Reading a minibinder interface on a GIY-YIG domain protein

The binder covers a target surface made of an exposed strand edge, the beginning of a neighbouring helix and the loops around them. The target is a GIY-YIG domain-containing protein from Gammaproteobacteria, and the binder is a 76-residue miniprotein.

Target sequence: MANEVTYQLYIRLRRPCRIRAGRLPGHRLPAGWYVYTGSARRNLAARVERHLRRDKPRRWHIDWLLTRREARVVHVRLSARPECLENAAVGGRVLIPGFGASDCRAACGSHLRYLGTDRPTAVPEESLRRRHPGLRALHTALATGD

Starting binder: MVLEIRLDENSVLRISITRGPDRATVAAEYEARSDDEDARRRLRSVRRRHIDGIVLAYVLRSGIPVSIDVDDFLAQ

Predicted starting complex, target first:
Amino acid sequence: MANEVTYQLYIRLRRPCRIRAGRLPGHRLPAGWYVYTGSARRNLAARVERHLRRDKPRRWHIDWLLTRREARVVHVRLSARPECLENAAVGGRVLIPGFGASDCRAACGSHLRYLGTDRPTAVPEESLRRRHPGLRALHTALATGD
Amino acid sequence: MVLEIRLDENSVLRISITRGPDRATVAAEYEARSDDEDARRRLRSVRRRHIDGIVLAYVLRSGIPVSIDVDDFLAQ
């Protein structure tokens, strides 16, 4: 495997919205759950942190979604499997052809997948309840093994 | 596995890694008495290094998928 790590952003869109990402035609997105799949070799934490910020310039297709007030990243998954394989394994539907796929060599069509209105099993229920918990006790993320 | 890292006299970072059947969970707890901006900046910097170091290496070597709570990235 390469030294790239695939990251997946599980995004909840609370209300329908219309976005026009970069040079793509405008699309109406239904409310529900989306998975955006990307990868990084280094600076993973900074890359994901930037995706989580709402106040940022829009440079990548995903920025047009994640700067919307209707959208919130709820969960992050990391994997050693290649980006395109993980993207394909998400299932769901492609609503915006070409989204996040300008560098895709596997002809994935889109790296943003719509999963419908039900909470994905990959997202723990407690992740929905977590918000900015305050300064005294910082919350924790999942990871690990032996 | 639990890693405890004292950042200064008033703050500690704990990183715990728990393996489940389908994926691993990394938990990072920051205990700090100060809430000033410098303390938050130091915590963000340390968190970034541990994610880019420990968590990334774990994912690549083990092949086990990892989930991270978004609040750990925001540190707010």

All structures and binding changes here are computed predictions, not observations. Each mutant is made from the best design so far and compared with it.

Problem: What verdict would you give L60S for binding the target?

Solution: Unfavourable; predicted binding goes down. Leu60, in the binder's first helix, rests against target Val5. With serine the model finds no reliable placement for the binder, perhaps because a small polar group cannot cover that hydrophobic spot. Leu60 stays.

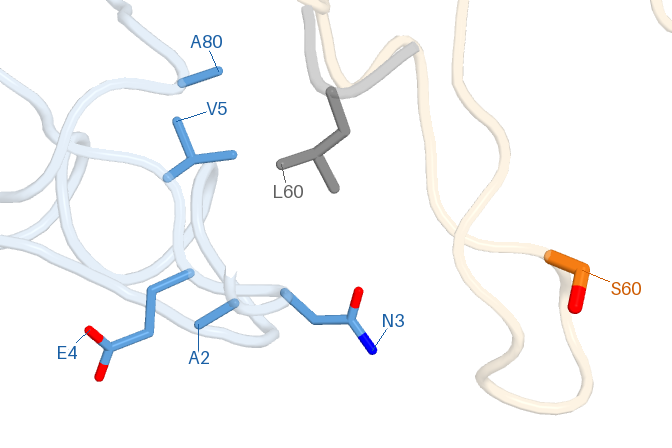
L60S overlaid on the earlier pose near target Asn3, Val5 and Ala80, with the old side chain gray, the new one orange and target residues blue. In every panel, a dashed line is a polar contact in that particular model; only those that persist from model to model count as bonds in the text.

Problem: Is complex formation with the target favoured or disfavoured by L56S/V70P?

Solution: Strongly favoured, in the prediction. In the first helix, Leu56 lies against target Val5, whereas serine only grazes Val5 and Leu44. In the second helix, proline keeps valine's contacts with target Leu52, Val73, Val74 and His75 and adds Val76. The binder shifts, bringing its Leu60 against target Ala80. A small serine may let it settle, and a rigid proline may fit the strand well, but their contributions cannot be separated. Both are carried forward.

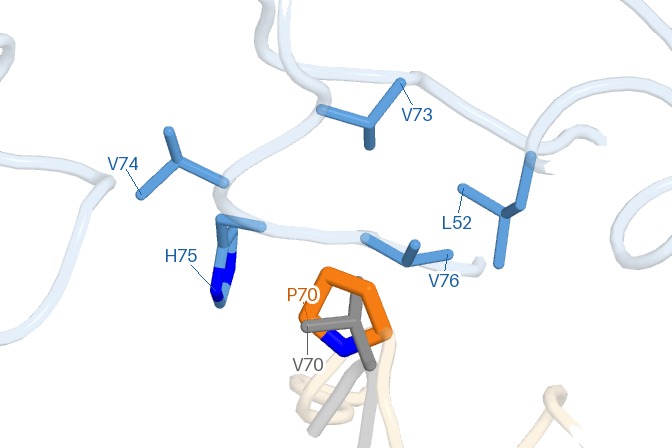
V70P with target Leu52, Val73, Val74, His75 and Val76.

Problem: Does E29R/L74S tend to improve or spoil binding to the target?

Solution: It is predicted to spoil it. On the binder's third strand, Glu29 merely brushes target Gly134 and Leu135, and arginine brushes only Leu135. In the second helix, Leu74 presses on target Leu52, while serine hardly reaches Leu52 or Glu49. Lost hydrophobic contact is a plausible cause, though the charge reversal could also matter. Neither is kept.

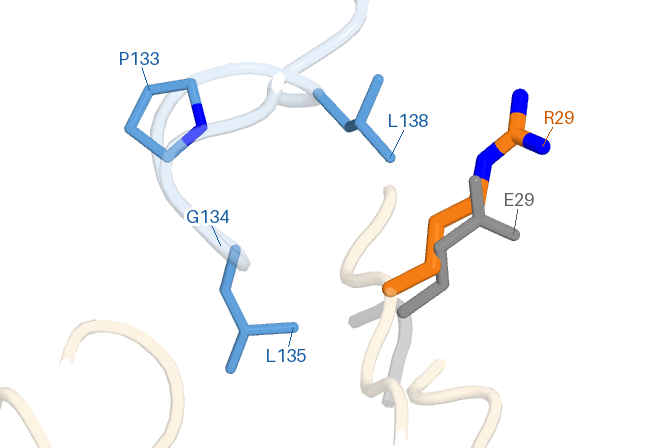
E29R near target Gly134 and Leu135.

Problem: Would you expect S67E to loosen this binder's hold on the target?

Solution: Yes, the modelled hold loosens. Ser67, on the binder's fourth strand, hydrogen-bonds to target His75. Glutamate keeps that bond and also leans on the histidine, but the pose moves and binder Arg23 loses its hydrogen bond to the backbone of target Ala122. The longer side chain seems to cost more elsewhere than it gains locally. Ser67 stays.

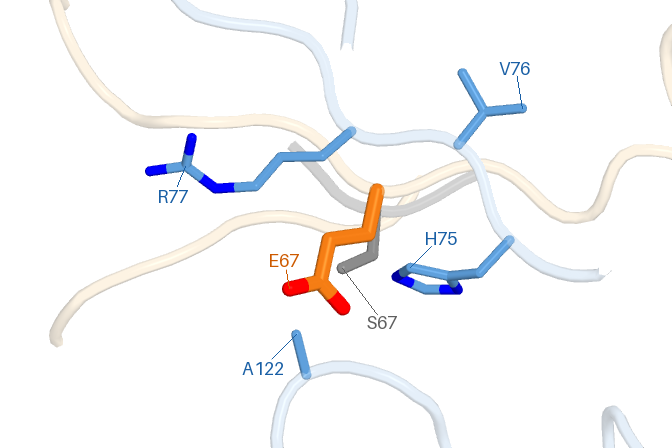
S67E with target His75, Val76, Arg77 and Ala122.

Problem: Should I expect L60I/D71H to boost binding?

Solution: No, expect a steep decline, with no dependable complex modelled. Binder Leu60 now sits among target Asn3, Val5 and Ala80, while Asp71 in the second helix has no lasting target contact. Isoleucine is also hydrophobic, but branches closer to the backbone and may fit this spot poorly. The histidine could share the blame, and both are dropped.

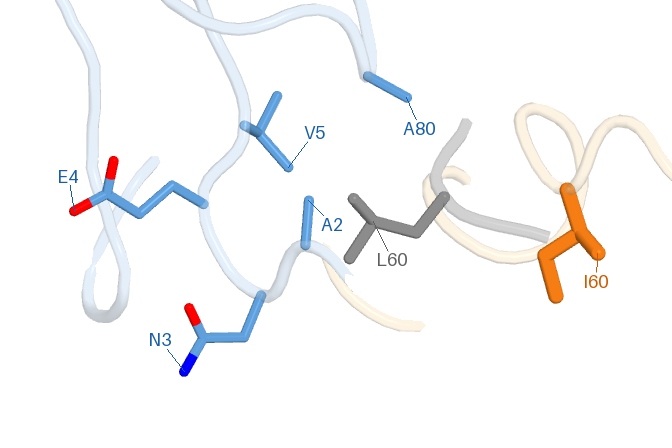
L60I overlaid on the earlier pose near target Asn3, Val5 and Ala80.

Problem: Is I68M a neutral change as far as binding goes?

Solution: No, it is predicted to be beneficial. Both residues form the backbone hydrogen bond from the binder's fourth strand to target Val76. Methionine gives up isoleucine's contact with target Leu78, the pose adjusts, and binder Asp69 comes against target Arg130. A flexible, unbranched side chain may ease the fit, although the contacts do not clearly explain the gain. Met68 is carried forward.

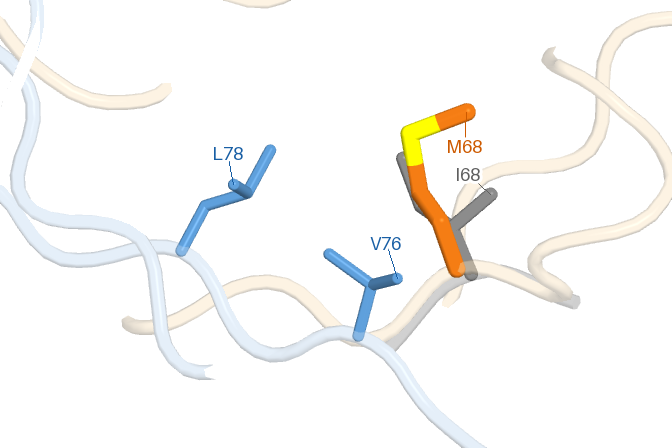
I68M beside target Val76 and Leu78.

Problem: What verdict would you give F73L for binding the target?

Solution: Favourable; computed binding goes up. Phe73, in the binder's second helix, touches target Ala45, Val48, Glu49 and Val76, and leucine retains only Val48. Binder Asp52 and Leu74 gain contact with target Ala45, and binder Arg23 with target Ala122. Meanwhile binder Pro70 and Leu74 leave target Leu52, and binder Asp69 leaves target Arg130. Removing the bulky ring may let neighbours seat better around the start of the target helix. Leu73 is carried forward.

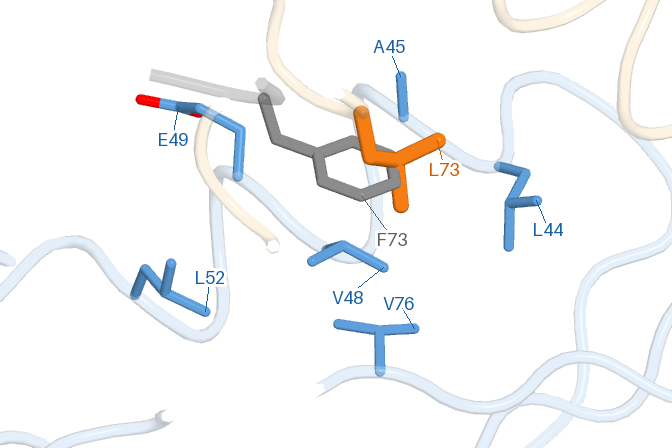
F73L with target Ala45, Val48, Glu49 and Val76.

Problem: Is complex formation favoured or disfavoured by L60A?

Solution: Strongly disfavoured, as the model can no longer place the binder with certainty. Alanine suits a helix, but its methyl group is probably too short to replace leucine against target Asn3, Val5 and Ala80. Together with the serine mutant, this suggests that reach matters here. Leu60 stays.

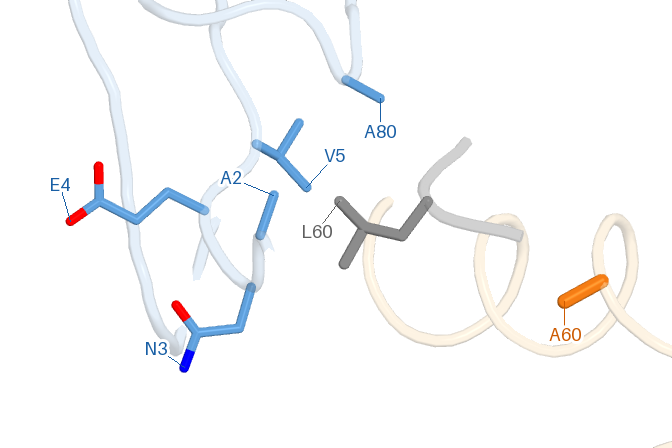
L60A overlaid on the earlier pose near target Asn3, Val5 and Ala80.

Problem: Could you tell me whether R23F tends to improve or spoil binding?

Solution: It spoils predicted binding badly, leaving no trustworthy pose. From a binder loop, Arg23 lies against target Ala122 and hydrogen-bonds to its backbone. A phenyl ring has no hydrogen-bond donor and little of arginine's flexibility, so it presumably cannot maintain this attachment. Arg23 stays.

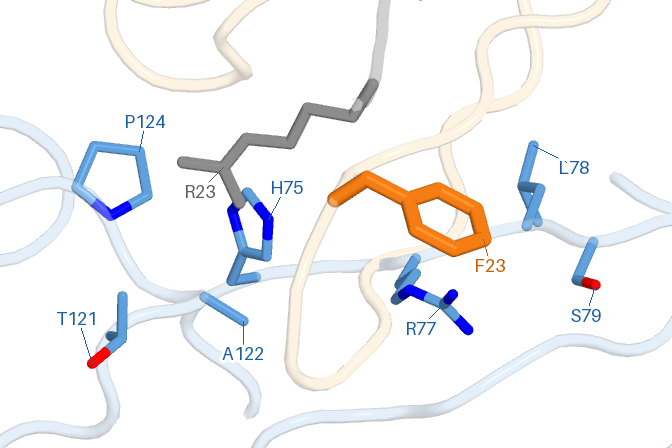
R23F overlaid on the earlier pose near target Arg77, Thr121, Ala122 and Pro124.

Problem: Would you expect D52V to loosen the binder's hold?

Solution: Yes, the predicted hold is far weaker, and the pose becomes uncertain. Asp52, in the binder's first helix, nestles against target Asn43, Leu44 and Ala45 and hydrogen-bonds to the backbone of the latter two. Backbone NH groups at the start of a helix lack partners within it, so a carboxylate makes a natural cap. Valine would likely cover them without satisfying them. Asp52 stays.

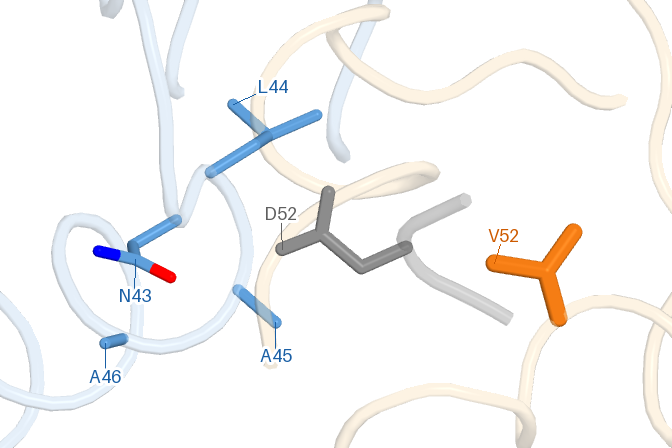
D52V overlaid on the earlier pose near target Asn43, Leu44, Ala45 and Ala46.

Problem: Should I expect L60Q to boost binding?

Solution: No, expect a large decline, without a credible modelled complex. Glutamine has the length to stand in for leucine near target Asn3, Val5 and Ala80, but ends in a polar amide. Taken together, the mutants at binder position 60 suggest a need for both size and hydrophobicity, and possibly leucine's particular shape. Leu60 stays.

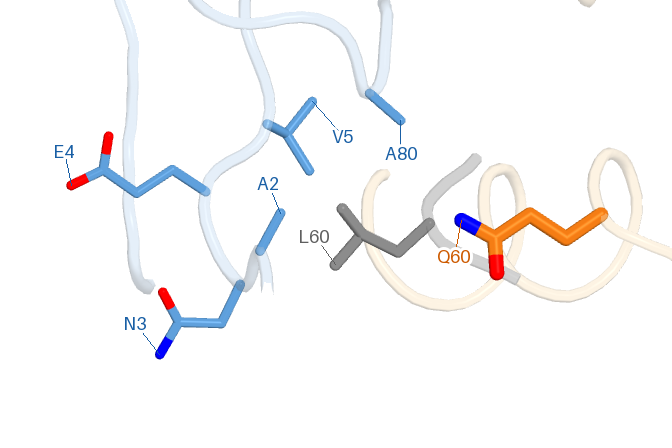
L60Q overlaid on the earlier pose near target Asn3, Val5 and Ala80.

Problem: Is P70L neutral as far as binding goes?

Solution: No, it is predicted to be very detrimental. Binder Pro70 lies along the target strand from Val73 to Val76. Leucine keeps Val73 and Val76 and reaches target Leu52, but loses Val74 and His75. Binder Ser67 also loses its hydrogen bond to target His75, and binder Leu74 its contact with target Val48. New salt bridges from binder Arg44 and Arg48 to target Glu49 do not compensate. The larger side chain may disturb the close fit along the strand. Pro70 stays.

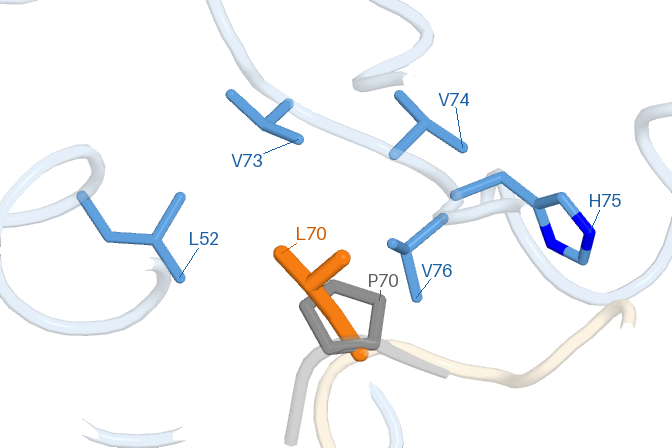
P70L with target Leu52, Val73, Val74, His75 and Val76.

Problem: What verdict would you give P65Q for binding?

Solution: Unfavourable; modelled binding goes down. Pro65, in the loop before the binder's fourth strand, rests on target Arg77. Glutamine trades this for a hydrogen bond to target Glu86. Binder Arg23 no longer lies against target Ala122 and ends up near target Arg77, a like charge. Repulsion and a less rigid loop may outweigh the new bond. Pro65 stays.

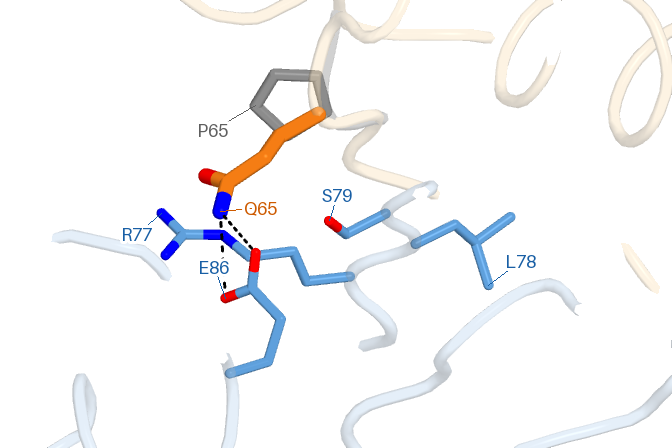
P65Q with target Arg77, Leu78, Ser79 and Glu86.

Problem: Is complex formation favoured or disfavoured by V66I?

Solution: Heavily disfavoured in the model, which settles on no reliable arrangement. Val66, on the binder's fourth strand, pairs its backbone with target Leu78 and also presses against that residue. Isoleucine adds just one carbon, so the site may have little spare room, though there is no dependable mutant structure to confirm this. Val66 stays.

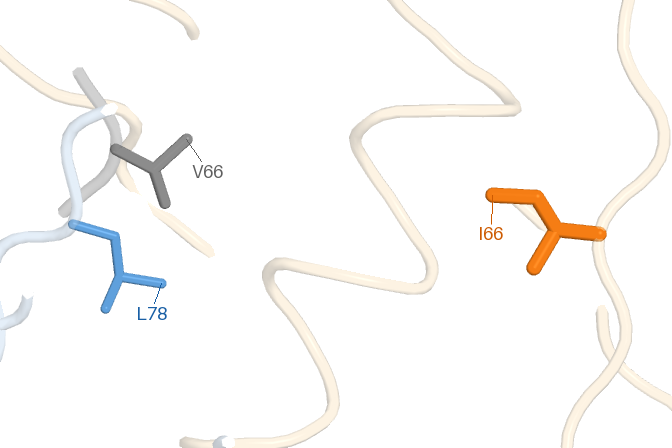
V66I overlaid on the earlier pose beside target Leu78.

Problem: Does P65H/P70V tend to improve or spoil binding?

Solution: It is predicted to spoil it severely, and the binder's position is left in doubt. The prolines flank the binder's fourth strand, with Pro65 on target Arg77 and Pro70 on target Val73 through Val76. Replacing both may relax the backbone that presents this strand, but the loss cannot be assigned to either alone. Both prolines stay.

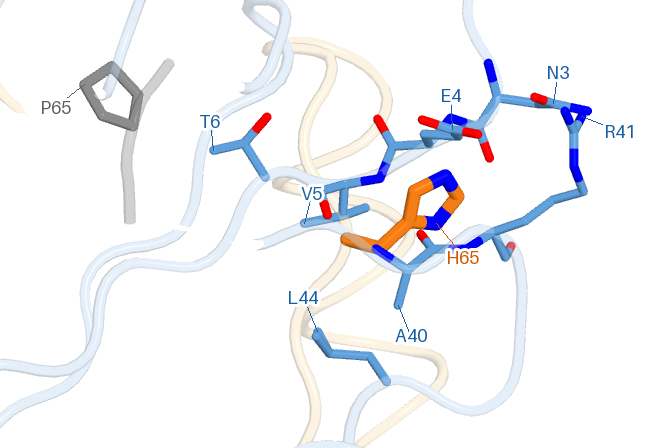
P65H overlaid on the earlier pose, with target Asn3, Val5, Arg41 and Leu44 among the residues drawn.

Problem: Would you expect S56V to loosen the binder's hold?

Solution: Yes, the computed hold loosens greatly, with no convincing pose. Binder Ser56 makes only glancing contact with target Val5 and Leu44. These hydrophobic neighbours might seem to invite valine, but its branched side chain may crowd the gap and is less suited to a helix. Like the earlier move away from leucine, this is consistent with a preference for something small. Ser56 stays.

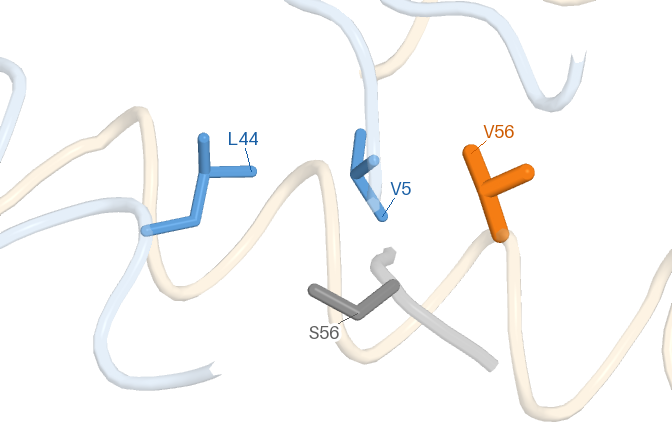
S56V overlaid on the earlier pose near target Val5 and Leu44.

The best design overall carries L56S/I68M/V70P/F73L. It is predicted to bind far better than the starting binder, and its modelled interface is confident.

Final binder: MVLEIRLDENSVLRISITRGPDRATVAAEYEARSDDEDARRRLRSVRRRHIDGIVSAYVLRSGIPVSMDPDDLLAQ

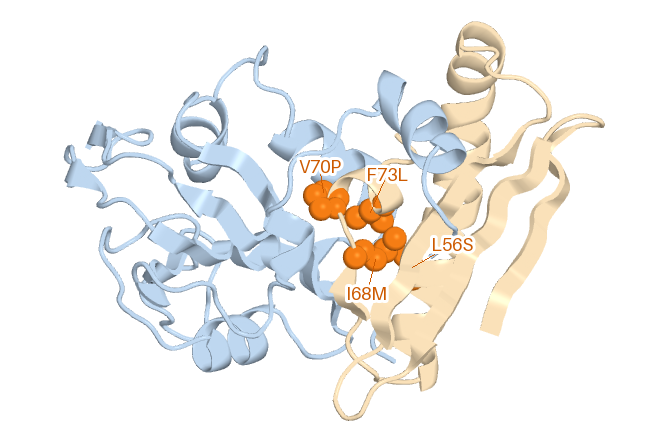
The whole final complex, with the target pale blue, the binder pale orange and side chains that differ from the start as orange spheres.

The predictions favour a binder that pairs a strand with the target's exposed edge, through backbone bonds from binder Val66 to target Leu78 and from binder Met68 to target Val76. Along this stretch they prefer valine to isoleucine at 66, methionine to isoleucine at 68, a small hydrogen-bonding Ser67 facing target His75, and rigid prolines at 65 and 70.

Around that strand, they favour binder Asp52 capping the target helix at Leu44 and Ala45, and binder Arg23 bonding to the backbone of target Ala122. Hydrophobic cover comes from binder Val59 over target Leu78 through Ala80, binder Leu60 against target Val5 and Ala80, and binder Leu73 and Leu74 against target Val48, with a small residue at binder position 56.

On these predictions, avoid shrinking Leu60 or making it polar, replacing Asp52 or Arg23 with hydrophobic residues, and adding bulk at binder positions 56, 66, 67, 70 or 73. A new hydrogen bond or salt bridge appears to be worth little when it disturbs the existing fit.